The binder covers a largely helical surface of the phosphocarrier protein HPr from Spirochaetota, where a hydrophobic patch lies beside polar and charged side chains. All structures and effects on binding described here are computed by a prediction model, and none is measured in the laboratory.

Target sequence: MKIELTVINKSGLHAKPASLIVETASRFKNTKINIIKNSSTINAKSILGILSLEANQGTSLVFEANGREENEALQALKNLFDLHFGELPGGKP

Starting binder: MRRRRRRRRLIRRILRKASGFPDDFKKIVLKILKAAESGGPSSEEKIDELFEKLNEKYSPVQLELVAELVEVAKEED

This is the structural model for those sequences.
Amino acid sequence: MKIELTVINKSGLHAKPASLIVETASRFKNTKINIIKNSSTINAKSILGILSLEANQGTSLVFEANGREENEALQALKNLFDLHFGELPGGKP
Amino acid sequence: MRRRRRRRRLIRRILRKASGFPDDFKKIVLKILKAAESGGPSSEEKIDELFEKLNEKYSPVQLELVAELVEVAKEED
């Protein structure tokens, strides 16, 4: 199962967004979760993998989840992106 | 050369922030730093394993601090 999510954060997927993605993906122990950028595929549960994507603002990523919890995993990751990892431009906490 | 001096200063700042937390957290942070400076596939597996242990026990603030450390320690350009 796949979903496309776009990086809206000005600084891209740096330390804070990367740590939140790993934290969220790691909750789903019975589901394999990958991030696809162009031709590169990395494990969404790998902090180094996510940082290596160098996904800047405006980058579209495909999240692929396969497993028992695949729908729940993609929904949780979508929610995280919708909240902009808590880094909204308006200065919200 | 100048990038290495700035990276060391940033790493020291991160480690100073980490020293305000319990010793077991500090030990994991130092293991991650050592692994990040070594590089290679086995070091990457070690970092991911250690980060998973942090994720089970520590706060989002602590996880963010370690992610920042990994990002700075792996910086080449």

At the start, binder helices 3 and 4 lie against target Ala15, Val22, Ile47, Leu48 and Leu51 and reach the neighbouring His14, Lys16, Ser19, Glu23 and Ser46. All swaps are in the binder, and each variant is built from and compared with the best design so far.

## Variant 1

Together, Glu44Ile, Val70Trp and Lys74Leu are predicted to be deleterious. All three original residues lie against target Leu48, and Val70 also meets target Leu51. The variant cannot be placed reliably on the target, so crowding by the bulky tryptophan is only one possible explanation.

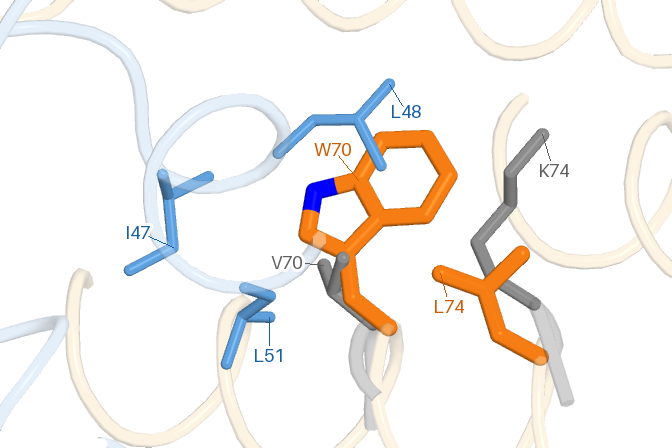
Val70Trp and Lys74Leu near target Ile47, Leu48 and Leu51, with old side chains gray, new ones orange and target residues blue. Here and below, any dashes link polar atoms that lie close in one sampled model; the text follows the consensus of the predictions, so the two can differ.

## Variant 2

Ser42Gly, Asn55Val and Lys74Met are predicted to be strongly beneficial, and this becomes the best design so far. Binder loop position 42 has no stable target contact either way. Valine keeps position 55 against target Glu23, while Met74 only grazes target Leu48. A new salt bridge from binder Glu56 to target Lys29 may contribute, but no single swap can be credited.

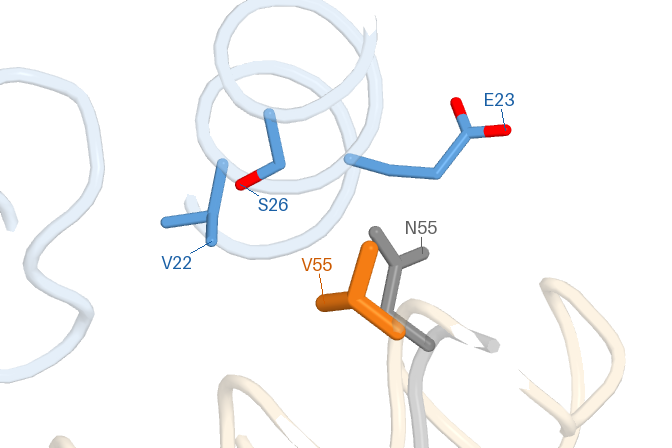
Asn55Val with target Val22, Glu23 and Ser26.

## Variant 3

The combination of Val55Ala, Leu63Met and Glu68Val is predicted to be strongly deleterious. Binder positions 55 and 63 both loosen from target Glu23, and binder Ala67 loses target Ile47. Closer packing of binder Val68 on target Ala15, and of binder Met74 on target Leu48, apparently does not compensate.

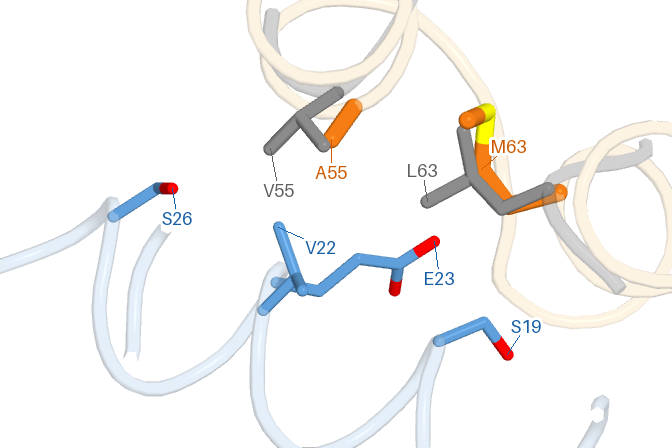
Val55Ala and Leu63Met with target Ser19, Val22, Glu23 and Ser26.

## Variant 4

Asp48Leu, Glu64Arg and Glu71Ser are predicted to be highly deleterious, and no dependable binding arrangement emerges. Binder Asp48 hydrogen-bonds to target Ser46 and the backbone of target Ile47 and Leu48, which a leucine side chain cannot do. Arginine also puts a positive charge where Glu64 meets target Lys16, and serine shortens the reach toward target Leu51.

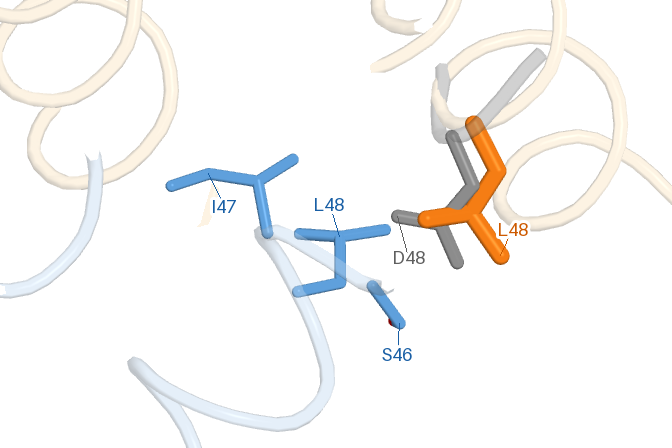
Asp48Leu, laid onto the earlier pose, with target Ser46, Ile47 and Leu48.

## Variant 5

Asp48Glu, Pro60Ser and Glu64Ile are predicted to be beneficial, and all are carried forward. The longer Glu48 keeps the aspartate's hydrogen bonds, and Ile64 still rests on target Lys16. Ser60 adds a hydrogen bond to target Glu23 that proline could not donate, while binder Glu71 gains packing on target Ala15. These gains may outweigh the packing lost at binder Phe51, Val55 and Val70.

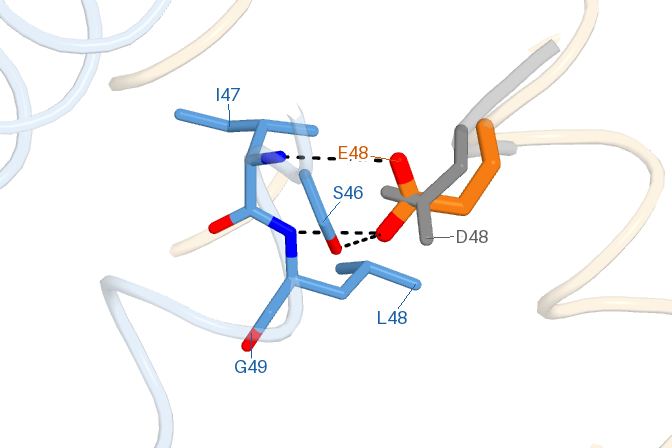
Asp48Glu with target Ser46, Ile47, Leu48 and Gly49.

## Variant 6

Glu44Phe, Ile64Tyr and Val70Met are predicted to be strongly deleterious. Aromatic rings replace the side chains lying on target Leu48 and Lys16, and a longer chain replaces the valine near target Leu51. The added bulk may not fit, although the complex is too uncertain to show this.

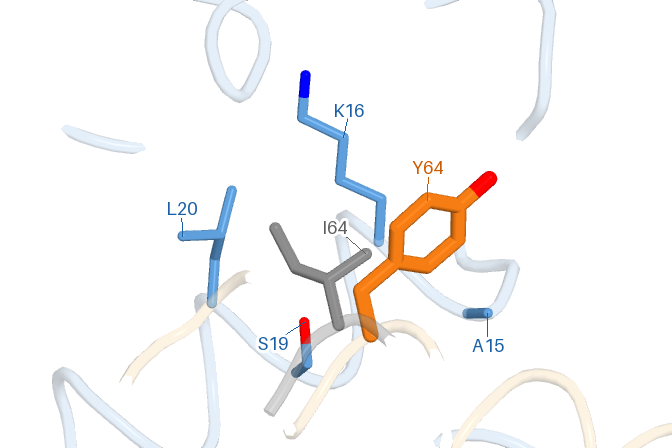
Ile64Tyr near target Ala15, Lys16, Ser19 and Leu20.

## Variant 7

With Phe51Trp, Leu63Gln and Glu71Val, the change is predicted to be deleterious. Tryptophan keeps the phenylalanine's contact with target Ile47 but loses target Val22, suggesting a poorer fit for the larger ring. Gln63 trades packing on target Glu23 for a hydrogen bond, and Val71 retains the contacts with target Ala15 and Leu51.

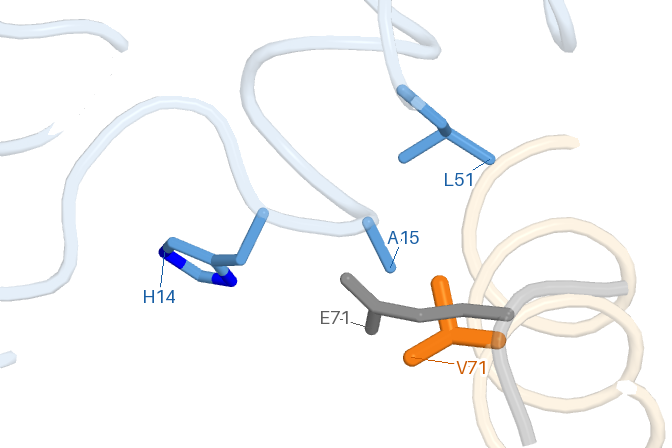
Glu71Val with target His14, Ala15 and Leu51.

## Variant 8

Phe51Met, Leu63Glu and Met74Asp are predicted to be markedly deleterious, leaving the binder's position unresolved. The swaps remove the ring from target Val22 and Ile47 and bring acids toward target Glu23 and Leu48. Lost packing and charge repulsion are both plausible causes.

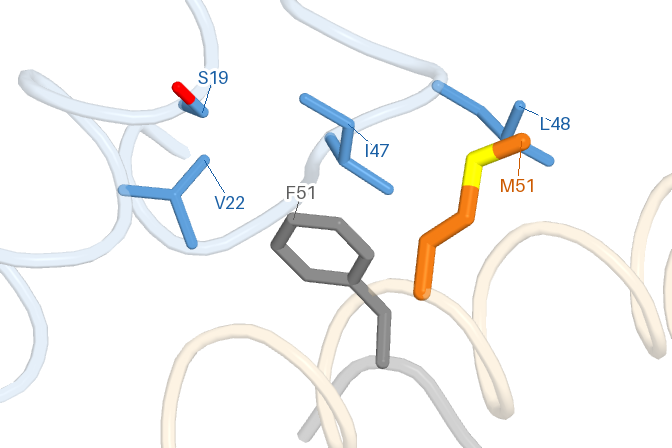
Phe51Met, laid onto the earlier pose, with target Ser19, Val22, Ile47 and Leu48.

## Variant 9

Glu44Leu, Phe51His and Ile64Leu are predicted to be strongly deleterious. Each new side chain keeps its predecessor's partners, and binder Val70 and Met74 gain packing on target Leu51. However, binder Glu48 loses its hydrogen bonds to the target backbone, which may matter more. Histidine is also a more polar cover for target Val22 and Ile47.

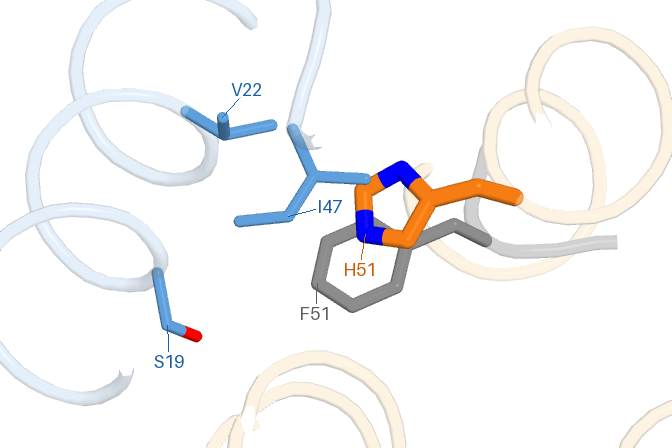
Phe51His with target Ser19, Val22 and Ile47.

## Variant 10

The set Glu44Gln, Ala67Leu and Met74Leu is predicted to be highly deleterious, and yields no trustworthy complex. Binder positions 44 and 74 previously bordered target Leu48. Binder Ala67 contacts target Ala15 and Ile47 with just a methyl group, so there may be too little room for leucine.

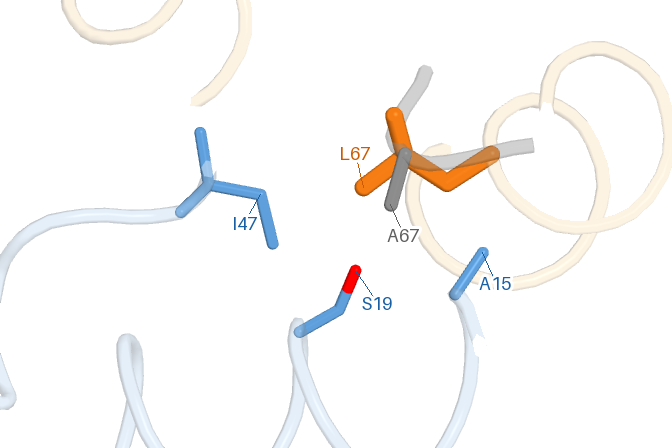
Ala67Leu near target Ala15, Ser19 and Ile47.

## Variant 11

Leu30Ala, Phe51Tyr and Ile64Glu are predicted to be beneficial, making this the best design so far. Binder position 30 stays outside the interface, and tyrosine preserves the ring's packing on target Val22 and Ile47. The restored Glu64 lies against target Lys16, where opposite charges could help, though no salt bridge is seen. Binder Glu68 loses packing on target Ala15, and the contacts alone do not explain the gain.

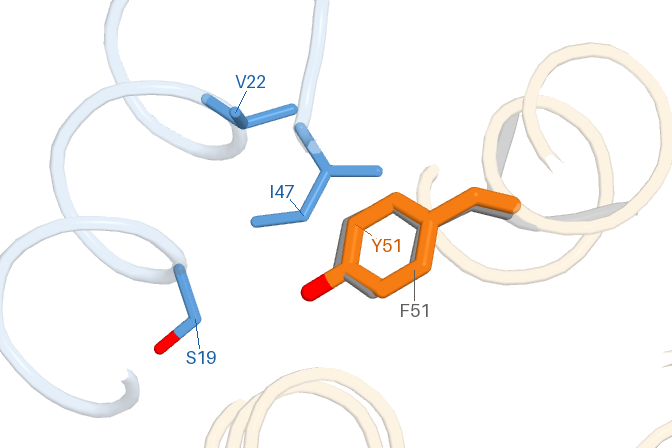
Phe51Tyr with target Ser19, Val22 and Ile47.

## Variant 12

Ala36Val, Tyr51Phe and Glu64Ile are predicted to be strongly deleterious. Binder positions 51 and 64 keep their partners, and binder Glu68 regains target Ala15. Undoing two of the preceding swaps hints that Tyr51, Glu64 or both are useful, but Val36, away from the target, could instead disturb the binder's fold.

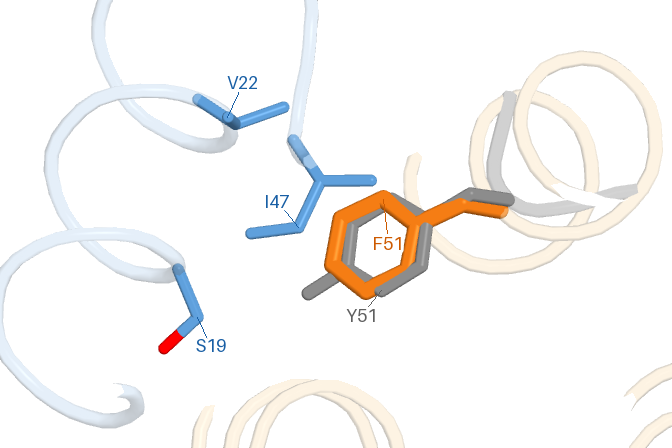
Tyr51Phe with target Ser19, Val22 and Ile47.

## Variant 13

Glu48Asp, Gln62Met and Glu75Leu are predicted to be deleterious. The shorter Asp48 keeps the hydrogen bonds but no longer packs against target Leu48. Binder position 62 makes no lasting target contact, while binder Leu75 and Val70 gain packing on target Leu51. More hydrophobic contact at this edge is evidently not enough.

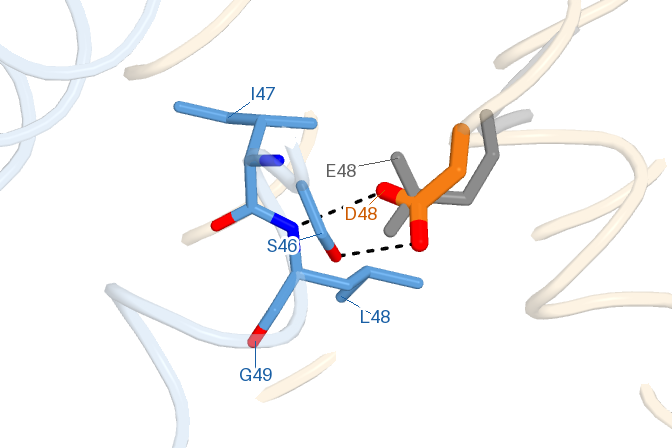
Glu48Asp with target Ser46, Ile47, Leu48 and Gly49.

## Variant 14

Taken together, Glu44Ser, Glu64Tyr and Glu71Arg are predicted to be strongly deleterious. They remove glutamates that lie on target Leu48, on target Lys16, and on target His14 and Leu51, respectively. The shift toward positive charge may be unfavorable near that lysine, but no reliable placement is available to confirm it.

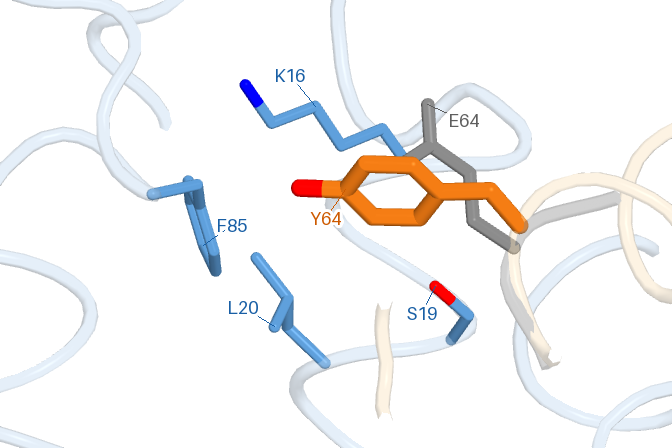
Glu64Tyr near target Lys16, Ser19, Leu20 and Phe85.

## Variant 15

Val55Thr, Glu56Gly and Leu63Thr are predicted to be deleterious. Thr55 loses the valine's light contact with target Glu23, and Thr63 only brushes that residue where leucine packed against it. Gly56 gives up a marginal contact with target Lys29 and may also destabilize binder helix 3.

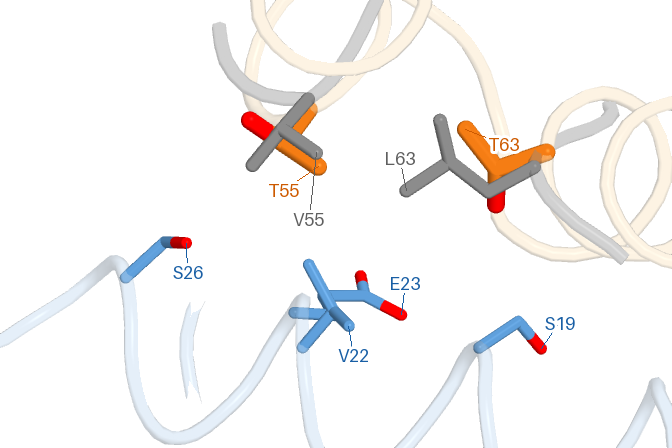
Val55Thr and Leu63Thr with target Ser19, Val22, Glu23 and Ser26.

## Variant 16

Tyr51Leu, Ala67Glu and Glu71Gln are predicted to be markedly deleterious, and the model cannot settle on a complex. The ring over target Val22 and Ile47 is gone, as is the charge beside target His14. Glu67 would also push a larger, charged group into the nonpolar space by target Ala15 and Ile47.

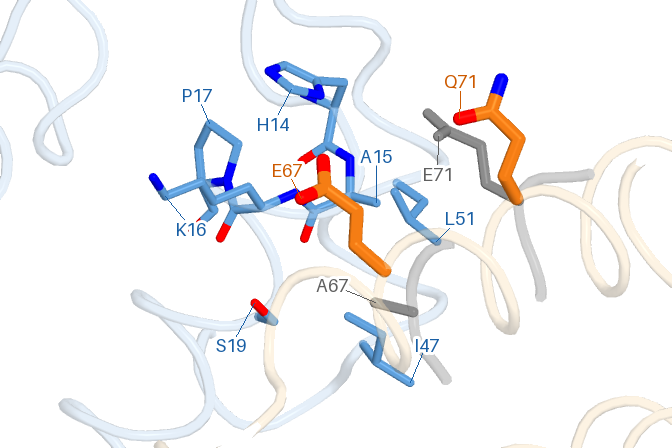
Ala67Glu and Glu71Gln, laid onto the earlier pose, with target His14, Ala15, Lys16, Ile47 and Leu51.

## Variant 17

Ile47Asp, Glu64Ile and Glu68Arg are predicted to be strongly deleterious. The binder shifts, and its Asp47, replacing an isoleucine that packed on target Leu48, takes over the hydrogen bonds to target Ser46 and the adjoining backbone. Binder Glu48 moves to target Asn43 and Lys45, and binder Glu44 leaves target Leu48. Ile64 stays on target Lys16 and Arg68 packs on target Ala15, but the new alignment seems to fit less well.

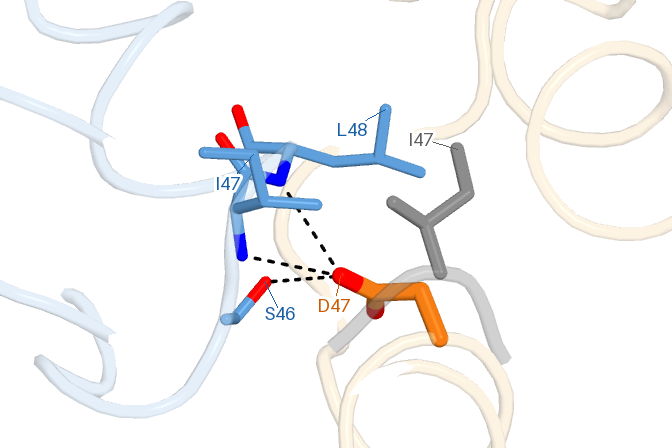
Ile47Asp with target Ser46, Ile47 and Leu48, the old binder laid onto the new pose.

## Variant 18

The swaps Ile47Val, Glu48Arg and Leu63Ala are predicted to be highly deleterious. Val47 still meets target Leu48, but Arg48 lies against target Lys45 and Ser46 without the glutamate's hydrogen bonds, and Ala63 loses target Glu23. A new hydrogen bond from binder Glu44 to target Ser46 appears to be a poor substitute.

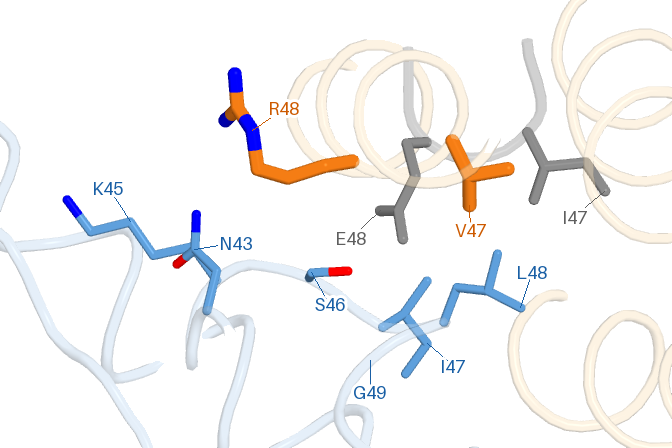
Glu48Arg and Ile47Val with target Asn43, Lys45, Ser46, Ile47 and Leu48.

## Variant 19

Arg7Lys, Ile47Ala and Val55Thr are predicted to be strongly deleterious. Binder position 7 is off the interface, Thr55 remains a marginal contact, and Ala47 still touches target Leu48. Binder Glu48, however, abandons target Ser46 and the adjoining backbone for target Asn43 and Lys45, a loss that a new salt bridge from binder Glu52 to target Lys29 seemingly cannot offset. Binder Ile47 may help hold its neighbour in place.

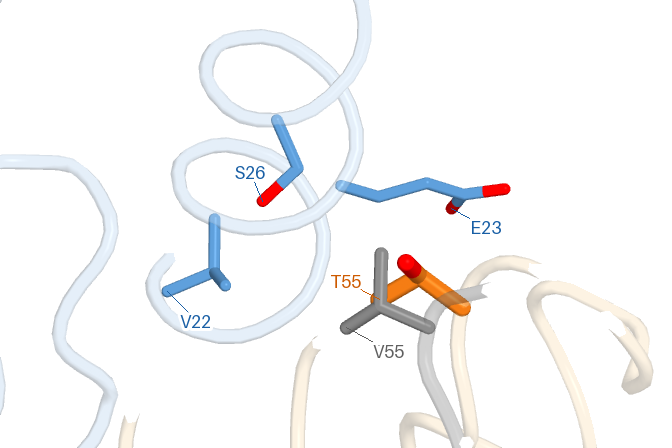
Val55Thr with target Val22, Glu23 and Ser26.

## What the target favors

Variant 11 is the best design overall, with a confidently modelled interface, and is predicted to improve greatly on the start. It carries Leu30Ala, Ser42Gly, Asp48Glu, Phe51Tyr, Asn55Val, Pro60Ser and Lys74Met.

Final binder: MRRRRRRRRLIRRILRKASGFPDDFKKIVAKILKAAESGGPGSEEKIEELYEKLVEKYSSVQLELVAELVEVAMEED

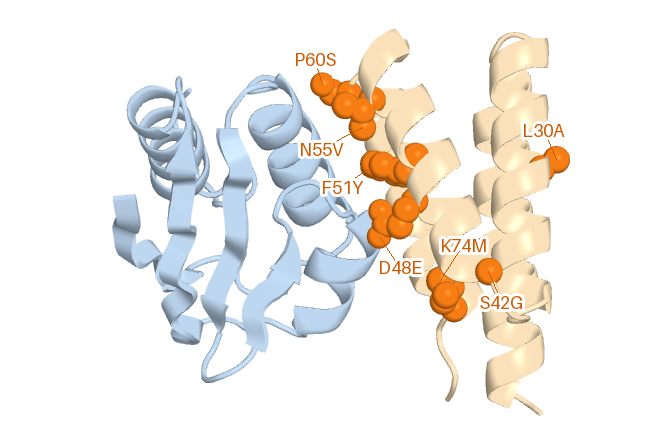
The final complex, with the target pale blue, the binder pale orange and side chains that differ from the start as orange spheres.

Because swaps always come in groups, preferences at single positions are inferences. On binder helix 3, the predictions favor an acid at position 48, glutamate in the best design, to hydrogen-bond with target Ser46 and the backbone of target Ile47 and Leu48. They also favor binder Glu44 and Ile47 against target Leu48, and a tyrosine or phenylalanine at binder position 51 over target Val22 and Ile47.

On binder helix 4, they favor a hydrogen-bonding Ser60 and a hydrophobic Leu63 at target Glu23, Glu64 beside target Lys16, a small Ala67 against target Ala15 and Ile47, and Glu71 along target His14 and Leu51.

The predictions argue against enlarging binder position 67, shrinking binder position 47, putting an aromatic ring at binder position 64, or gaining peripheral packing at the cost of the hydrogen bonds from binder position 48.